Scientist: How does this antibody Fv sit on its target, a DUF3630 family protein?

Target: MHFGLERYQLAPCSVVLSLSEFDFDRFPQWGEVLLAQLPATLIEAQLDGDLHSWLIDFEDCRLLLKAEHYSEAVWLEPIDPVQSQAVMDYLAQLFERGFHLVV

Starting design: VH: EVQLVESGGGLVKPGGSLRLSCAASGFTDSVGIDHWVRQAPGKGLEWVSSINSFDGRTYYADSVKGRFTISRDNSGNSLFLQMNSLRVEDTAVYYCARDGPIEEDDEVYYALVNWGQGTLVTVSS VL: QSVLTQTPSASGTPGQRVTISCSGSRSFSGLSFLYWFQQFPGAAPQLLIYRNDKRHSGVPARFSGSKSDTSASLAISGLRSEDEAHYYCAAWDNSLNAFVFGGGTKVTVL

The predicted pose of the binder on its target:
Amino acid sequence: MHFGLERYQLAPCSVVLSLSEFDFDRFPQWGEVLLAQLPATLIEAQLDGDLHSWLIDFEDCRLLLKAEHYSEAVWLEPIDPVQSQAVMDYLAQLFERGFHLVV
Amino acid sequence: EVQLVESGGGLVKPGGSLRLSCAASGFTDSVGIDHWVRQAPGKGLEWVSSINSFDGRTYYADSVKGRFTISRDNSGNSLFLQMNSLRVEDTAVYYCARDGPIEEDDEVYYALVNWGQGTLVTVSS
Amino acid sequence: QSVLTQTPSASGTPGQRVTISCSGSRSFSGLSFLYWFQQFPGAAPQLLIYRNDKRHSGVPARFSGSKSDTSASLAISGLRSEDEAHYYCAAWDNSLNAFVFGGGTKVTVL
């Protein structure tokens, strides 16, 4: 499974990912492997209908990792965009190169 | 705009060592990935090494592994390449390069936009 | 083992369209988006194209990039004498953890 960068938006701040395969129901499996490889810590996981929202800690920044069922979208957004700018810039560069998920 | 200036090139005998430096100036506050790229006389571009300034991970071309070490000065905004056990085939112009942002409307992408003018390394007996 | 292969040369007269090809040894499997660089004699490379087909700021519209599953190209429409240079495709290879350049194409304006 391969993650790439679809786009990096400044307002609202988000890193939108492209996936080689999307399976909403398997997001907890992908999400755990992705977090282990960044690395990041899962703080809280929430599923509201067709939206996964995972609060994570990456490099001392709080981010939300989100996946939406019908749009098949996966993205990262910061809790505090100003304090997280360097981290978001880094994540955009990481996914621009491509990120191969080993599962 | 970011300006990159390489230094430390020169003439050295096979088996010798050199340390290249790349000083960055201009307005830049983002983390990025720095690269060394070389070009032998009359030849194409060859990637040598990269360092990720965010996590400190380093990468090397097979032709230089174990002989070259890339590093950064975390406060001076400088990039270095320590070259040991030099060979005649290491003769080249060495460029430093840095990923930089390209902004298009509300979107940002990173690409290799910043290049120095190069420093010549000649390895000859 | 070249990961990216380019034809060594291309030529045209002013006003013509010149196309430079770039192919991957395993198509483009495991590679990042492609870059294209222009290099004049005695100068550092300059970015022309990123993300396969996006022009960097200030690059004339006569330069265009494209990529399919098996090949990529840089086209120069309305060739001018100032376009005489070497052109390189490049990408990061996630299988090798290495940045890779094609061998370069010398464009000559006749």

Colleague: All structures and binding effects here are computed, not measured. Numbering runs sequentially along each chain. In CDR-H3, heavy-chain D106 and V108 pair backbones with target L10 and Y8, while heavy-chain Y110 lies against target Y8, D89 and Q93. Heavy-chain F54 covers target F58, E59, V87 and Y90. Light-chain R51 forms a salt bridge with target E96, and both chains meet target R97.

Scientist: What does heavy-chain N52→Y/D106→Q do?

Colleague: Predicted affinity holds steady. In CDR-H2, the tyrosine reaches target Y90 and hydrogen-bonds to R97. The glutamine keeps the backbone bond to target L10 but leaves A11, so gains and losses may cancel.

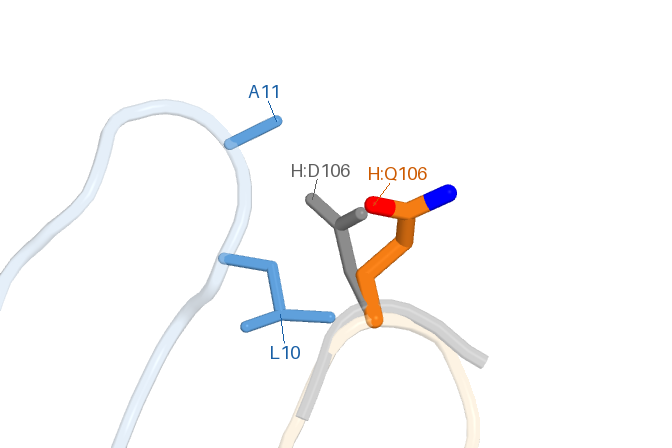
Heavy-chain D106→Q, old side chain gray and new orange, with target L10 and A11 in blue. In every panel, a dashed line is a polar contact in that particular model; the description keeps to bonds found in a majority of the models.

Scientist: And heavy-chain E107→Q/light-chain N94→S?

Colleague: There is little change in predicted affinity. Glutamine rests on target R7 as glutamate does. The shorter serine in CDR-L3 loses a hydrogen bond to target R97's backbone, which appears dispensable.

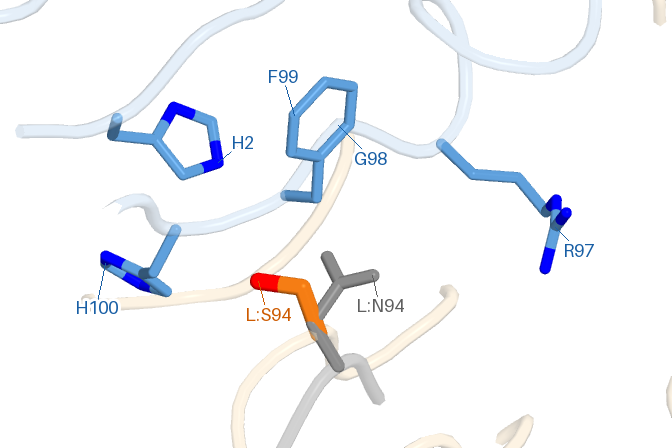
Light-chain N94→S beside target R97 and G98.

Scientist: What about heavy-chain Y110→K/light-chain N94→S?

Colleague: Predicted affinity falls sharply, and no reliable pose emerges. Since the serine is tolerated in the previous step, suspicion rests on lysine, which replaces the ring against target Y8, D89 and Q93 with a flexible, charged chain.

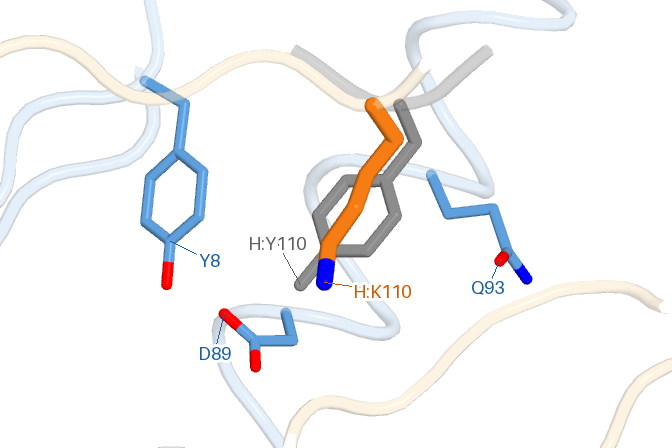
Heavy-chain Y110→K with target Y8, D89 and Q93.

Scientist: Heavy-chain F54→M/light-chain S32→G?

Colleague: Predicted affinity stays level. Methionine, also hydrophobic, keeps the ring's contacts with target E59, V87 and Y90, though not F58. Glycine in CDR-L1 gives up most of serine's contact with target R97.

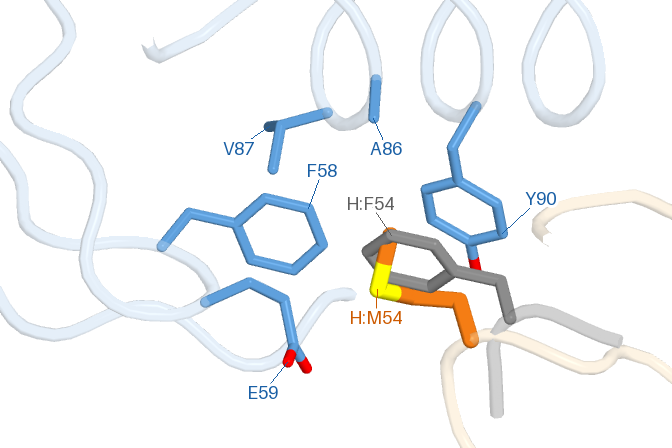
Heavy-chain F54→M among target F58, E59, V87 and Y90.

Scientist: How does heavy-chain S30→L/E107→F fare?

Colleague: It leaves predicted affinity about the same. Phenylalanine extends the contact from target R7 to Y8 and Q9, but heavy-chain Y109 loses its packing, perhaps offsetting that. Heavy-chain position 30 goes from grazing target D89 to no lasting contact.

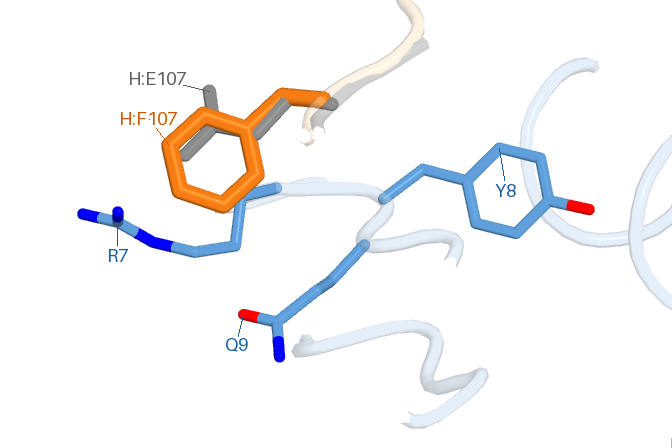
Heavy-chain E107→F along target R7, Y8 and Q9.

Scientist: And heavy-chain D99→Y/light-chain S32→D?

Colleague: Predicted affinity falls steeply, with no dependable pose to explain it. Tyrosine may crowd a spot near target Q93, or the new aspartate may be repelled by target E96. Neither mutation can be singled out.

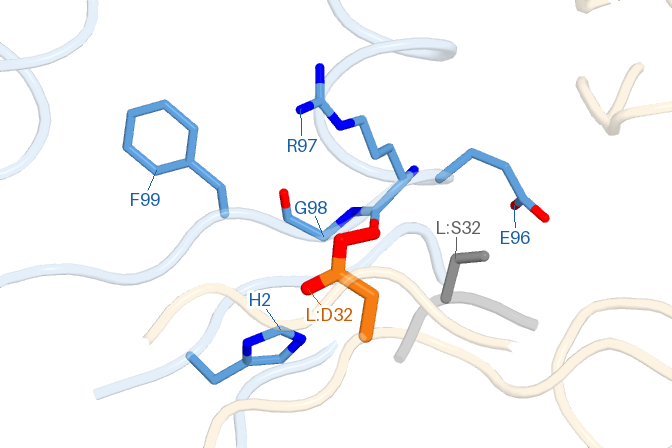
Light-chain S32→D near target E96 and R97.

Scientist: What happens with heavy-chain F54→Y/V108→I?

Colleague: Predicted affinity falls. Isoleucine preserves valine's contacts with target Y8 and L10, but tyrosine keeps only target Y90, losing F58, E59 and V87. Its hydroxyl may suit this largely hydrophobic patch poorly.

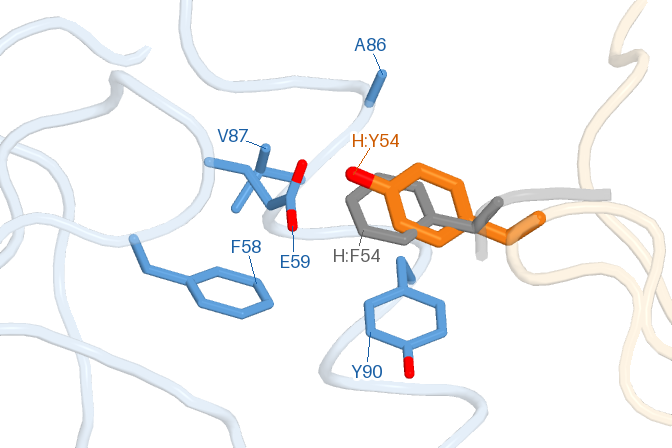
Heavy-chain F54→Y with target F58, E59, V87 and Y90.

Scientist: Heavy-chain E107→W/Y109→W?

Colleague: Here predicted affinity falls. Heavy-chain W107 keeps target R7 and adds Q9, but heavy-chain W109 only skims target L5 and R7, where tyrosine packs. Two bulky rings may fit this strand badly.

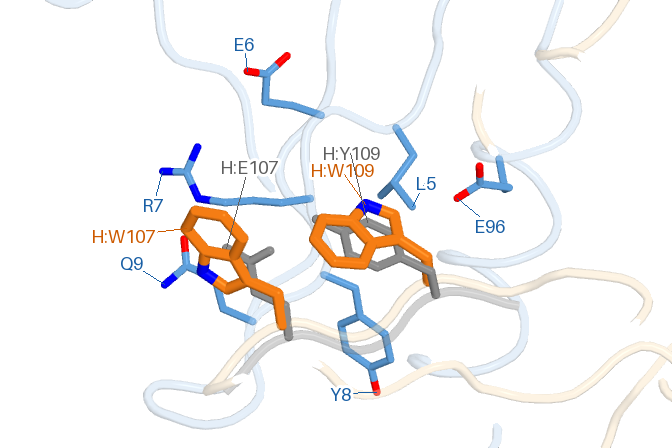
Heavy-chain E107→W/Y109→W along target L5, R7 and Q9.

Scientist: What about heavy-chain I33→L/D106→N?

Colleague: Predicted affinity rises, and this replaces the start as the best design so far. Leucine in CDR-H1 still rests on target R97. Asparagine keeps the backbone pairing with target L10 and adds a hydrogen bond to A11's backbone, plausibly because its amide can donate one. Heavy-chain D55 also gains a bond to target Y90. Either mutation could be responsible.

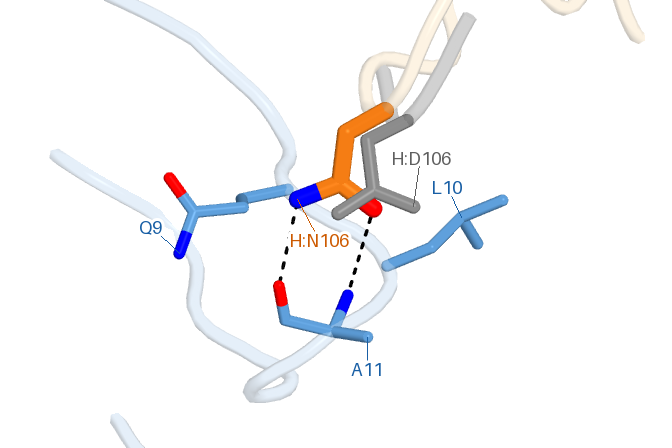
Heavy-chain D106→N beside target L10 and A11.

Scientist: And heavy-chain Y110→F/light-chain N94→S?

Colleague: Predicted affinity rises, so both carry forward. Phenylalanine stays against target Y8, D89 and Q93, shedding a hydrogen bond that tyrosine makes to D89. Serine touches target G98 but loses bonds to the R97 and G98 backbones. The ring seems to matter more than its hydroxyl, though the contacts don't explain the gain.

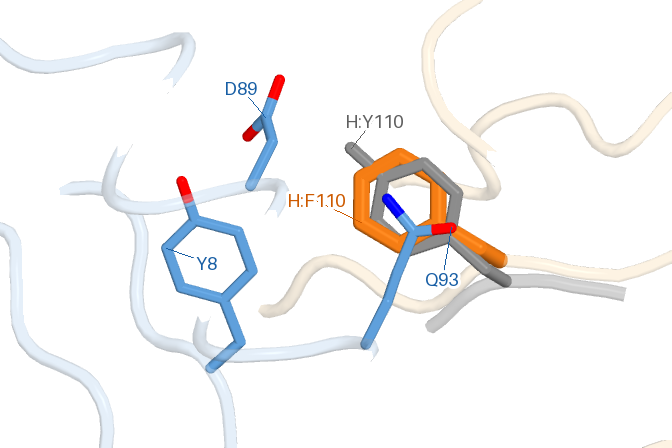
Heavy-chain Y110→F against target Y8, D89 and Q93.

Scientist: How about heavy-chain F110→L/light-chain F33→Y?

Colleague: That brings a large fall in predicted affinity. Leucine retains target Q93 but loses Y8 and D89. The tyrosine adds a hydrogen bond to target L5's backbone, so the lost aromatic packing is the likelier cause.

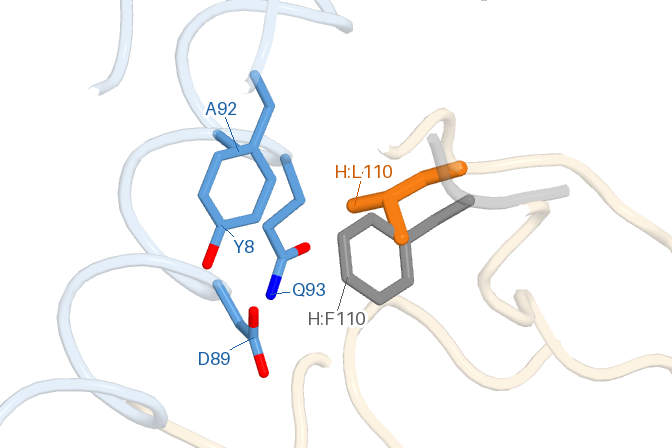
Heavy-chain F110→L with target Y8, D89 and Q93.

Scientist: Heavy-chain E107→D/V108→L?

Colleague: Predicted affinity hardly moves. Leucine reproduces valine's contacts with target Y8 and L10. Aspartate gains a salt bridge to target R7, possibly offset by heavy-chain Y109 leaving that arginine.

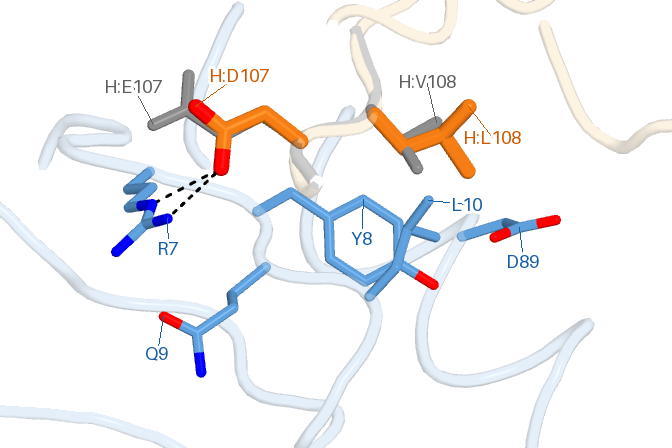
Heavy-chain E107→D/V108→L along target R7, Y8 and L10.

Scientist: What does heavy-chain F110→M/light-chain S32→Y give?

Colleague: A fall in predicted affinity. Methionine, like leucine, holds only target Q93, suggesting that hydrophobicity cannot substitute for a flat ring. The tyrosine finds no stable partner, where serine brushes target E96 and R97.

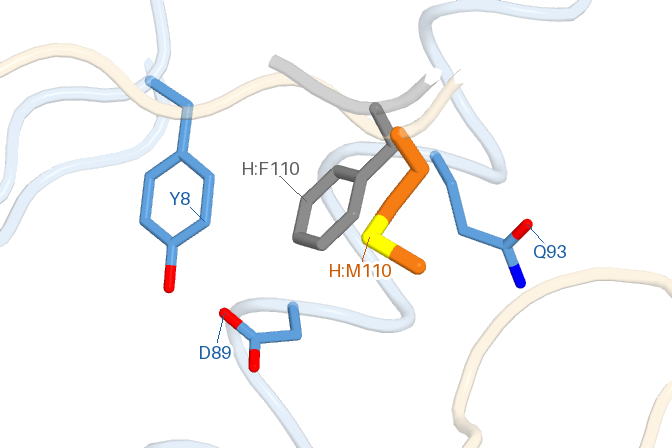
Heavy-chain F110→M with target Y8, D89 and Q93.

Scientist: And light-chain S32→R/F33→R?

Colleague: Predicted affinity is essentially unchanged. Light-chain R33 turns glancing contacts into a salt bridge with target E96 and a bond to L5's backbone, while light-chain R32 stays peripheral. The cost of stripping water from the charges may absorb the benefit.

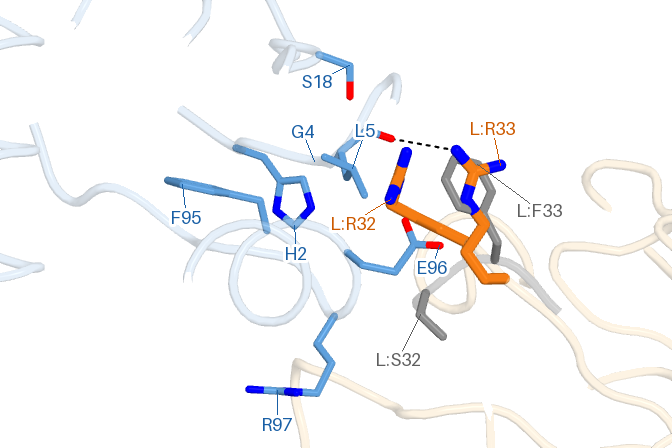
Light-chain S32→R/F33→R near target H2, L5 and E96.

Scientist: Heavy-chain G32→L/E107→P?

Colleague: Predicted affinity falls a long way, and the binder's placement becomes uncertain. Leucine may not fit where glycine approaches target Q93. Proline, replacing the glutamate on target R7, could distort the backbone pairing on either side.

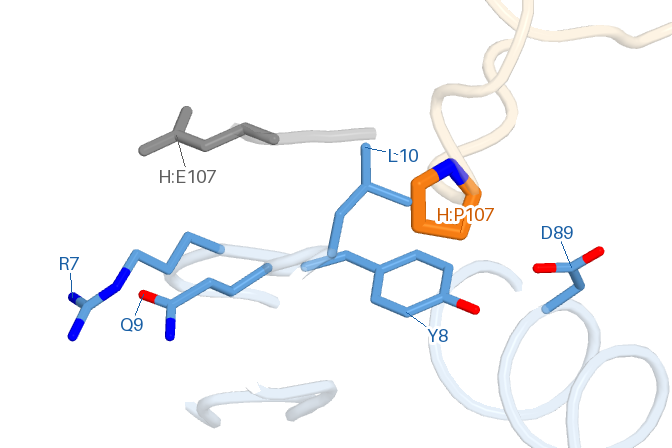
Heavy-chain E107→P, laid onto the earlier design's pose, beside target R7, Y8 and L10.

Scientist: What about light-chain Y35→F/R51→Y?

Colleague: Predicted affinity remains similar. Tyrosine in CDR-L2 trades arginine's salt bridge to target E96 and bonds to the L5 and E6 backbones for packing on E96, which the phenylalanine now grazes. Those polar links appear replaceable.

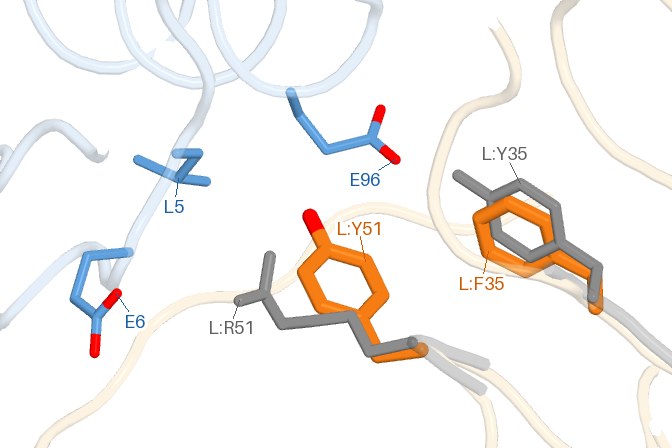
Light-chain Y35→F/R51→Y with target L5, E6 and E96.

Scientist: And heavy-chain P101→K/E103→I?

Colleague: Predicted affinity rises, making this the best design so far. Where proline has no regular contact, lysine forms a salt bridge with target D89. Isoleucine, like glutamate, only brushes target L10. Both mutations make CDR-H3 less negative, which may suit the acidic surface, but this step doesn't separate them.

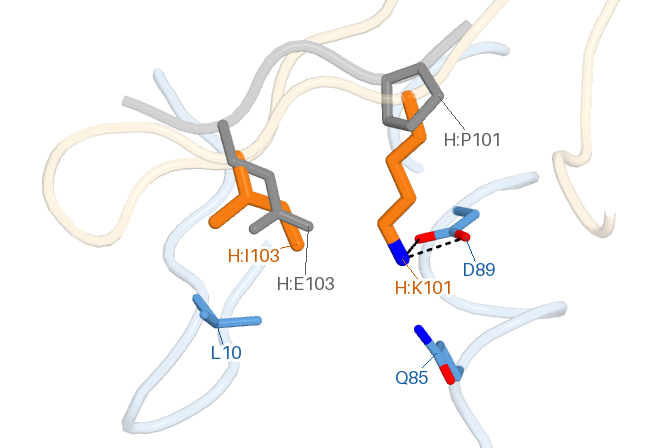
Heavy-chain P101→K/E103→I near target L10, Q85 and D89.

Scientist: Heavy-chain N52→Q/light-chain D53→N?

Colleague: Predicted affinity stays about where it is, so neither is kept. The longer glutamine settles against target Y90, which asparagine scarcely reaches. Light-chain position 53 has no lasting target contact either way.

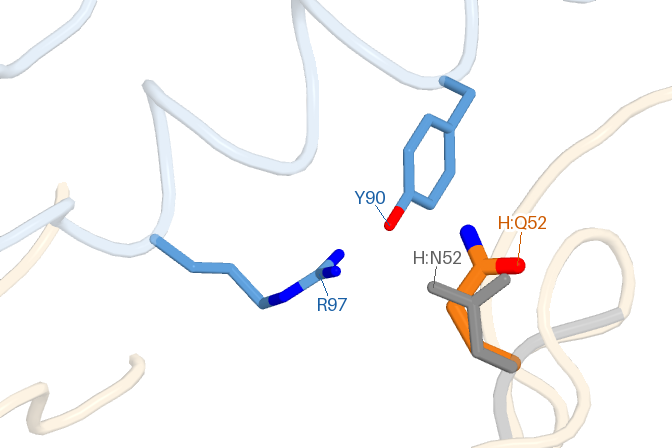
Heavy-chain N52→Q beside target Y90 and R97.

Scientist: Which design is best overall?

Colleague: The one carrying heavy-chain I33→L/P101→K/E103→I/D106→N/Y110→F and light-chain N94→S. Its predicted affinity is far above the start's, and its interface is modelled with confidence.

Sequence: VH: EVQLVESGGGLVKPGGSLRLSCAASGFTDSVGLDHWVRQAPGKGLEWVSSINSFDGRTYYADSVKGRFTISRDNSGNSLFLQMNSLRVEDTAVYYCARDGKIIEDNEVYFALVNWGQGTLVTVSS VL: QSVLTQTPSASGTPGQRVTISCSGSRSFSGLSFLYWFQQFPGAAPQLLIYRNDKRHSGVPARFSGSKSDTSASLAISGLRSEDEAHYYCAAWDSSLNAFVFGGGTKVTVL

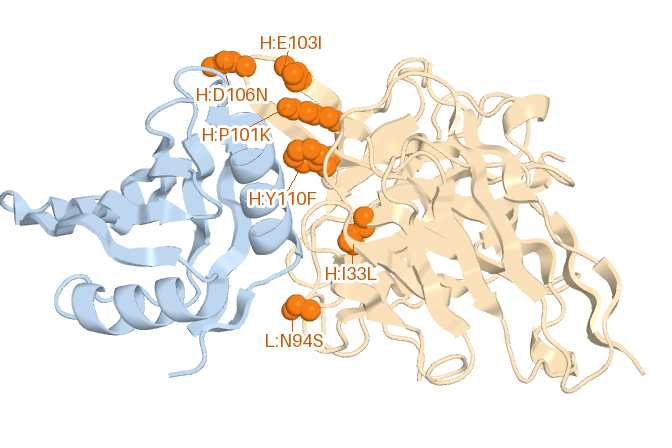
The final complex, target pale blue and binder pale orange, with side chains that differ from the start as orange spheres.

Scientist: So what does this target want from a binder?

Colleague: The predictions favor a CDR-H3 that pairs backbones with target Y8 and L10, with asparagine at heavy-chain 106 and an aliphatic residue at 108. They favor an aromatic ring at heavy-chain 110 against target Y8, D89 and Q93, and phenylalanine or methionine at heavy-chain 54 against target V87 and Y90. Heavy-chain K101 facing target D89 is favored together with heavy-chain I103, while heavy-chain L33 and light-chain W92 hold target R97.

They argue against non-aromatic residues at heavy-chain 110 and, less certainly because mutations come paired, against heavy-chain Y54, W109, L32, P107 and Y99, or light-chain D32. Extra contacts around target R7 or E96 bring no consistent predicted gain.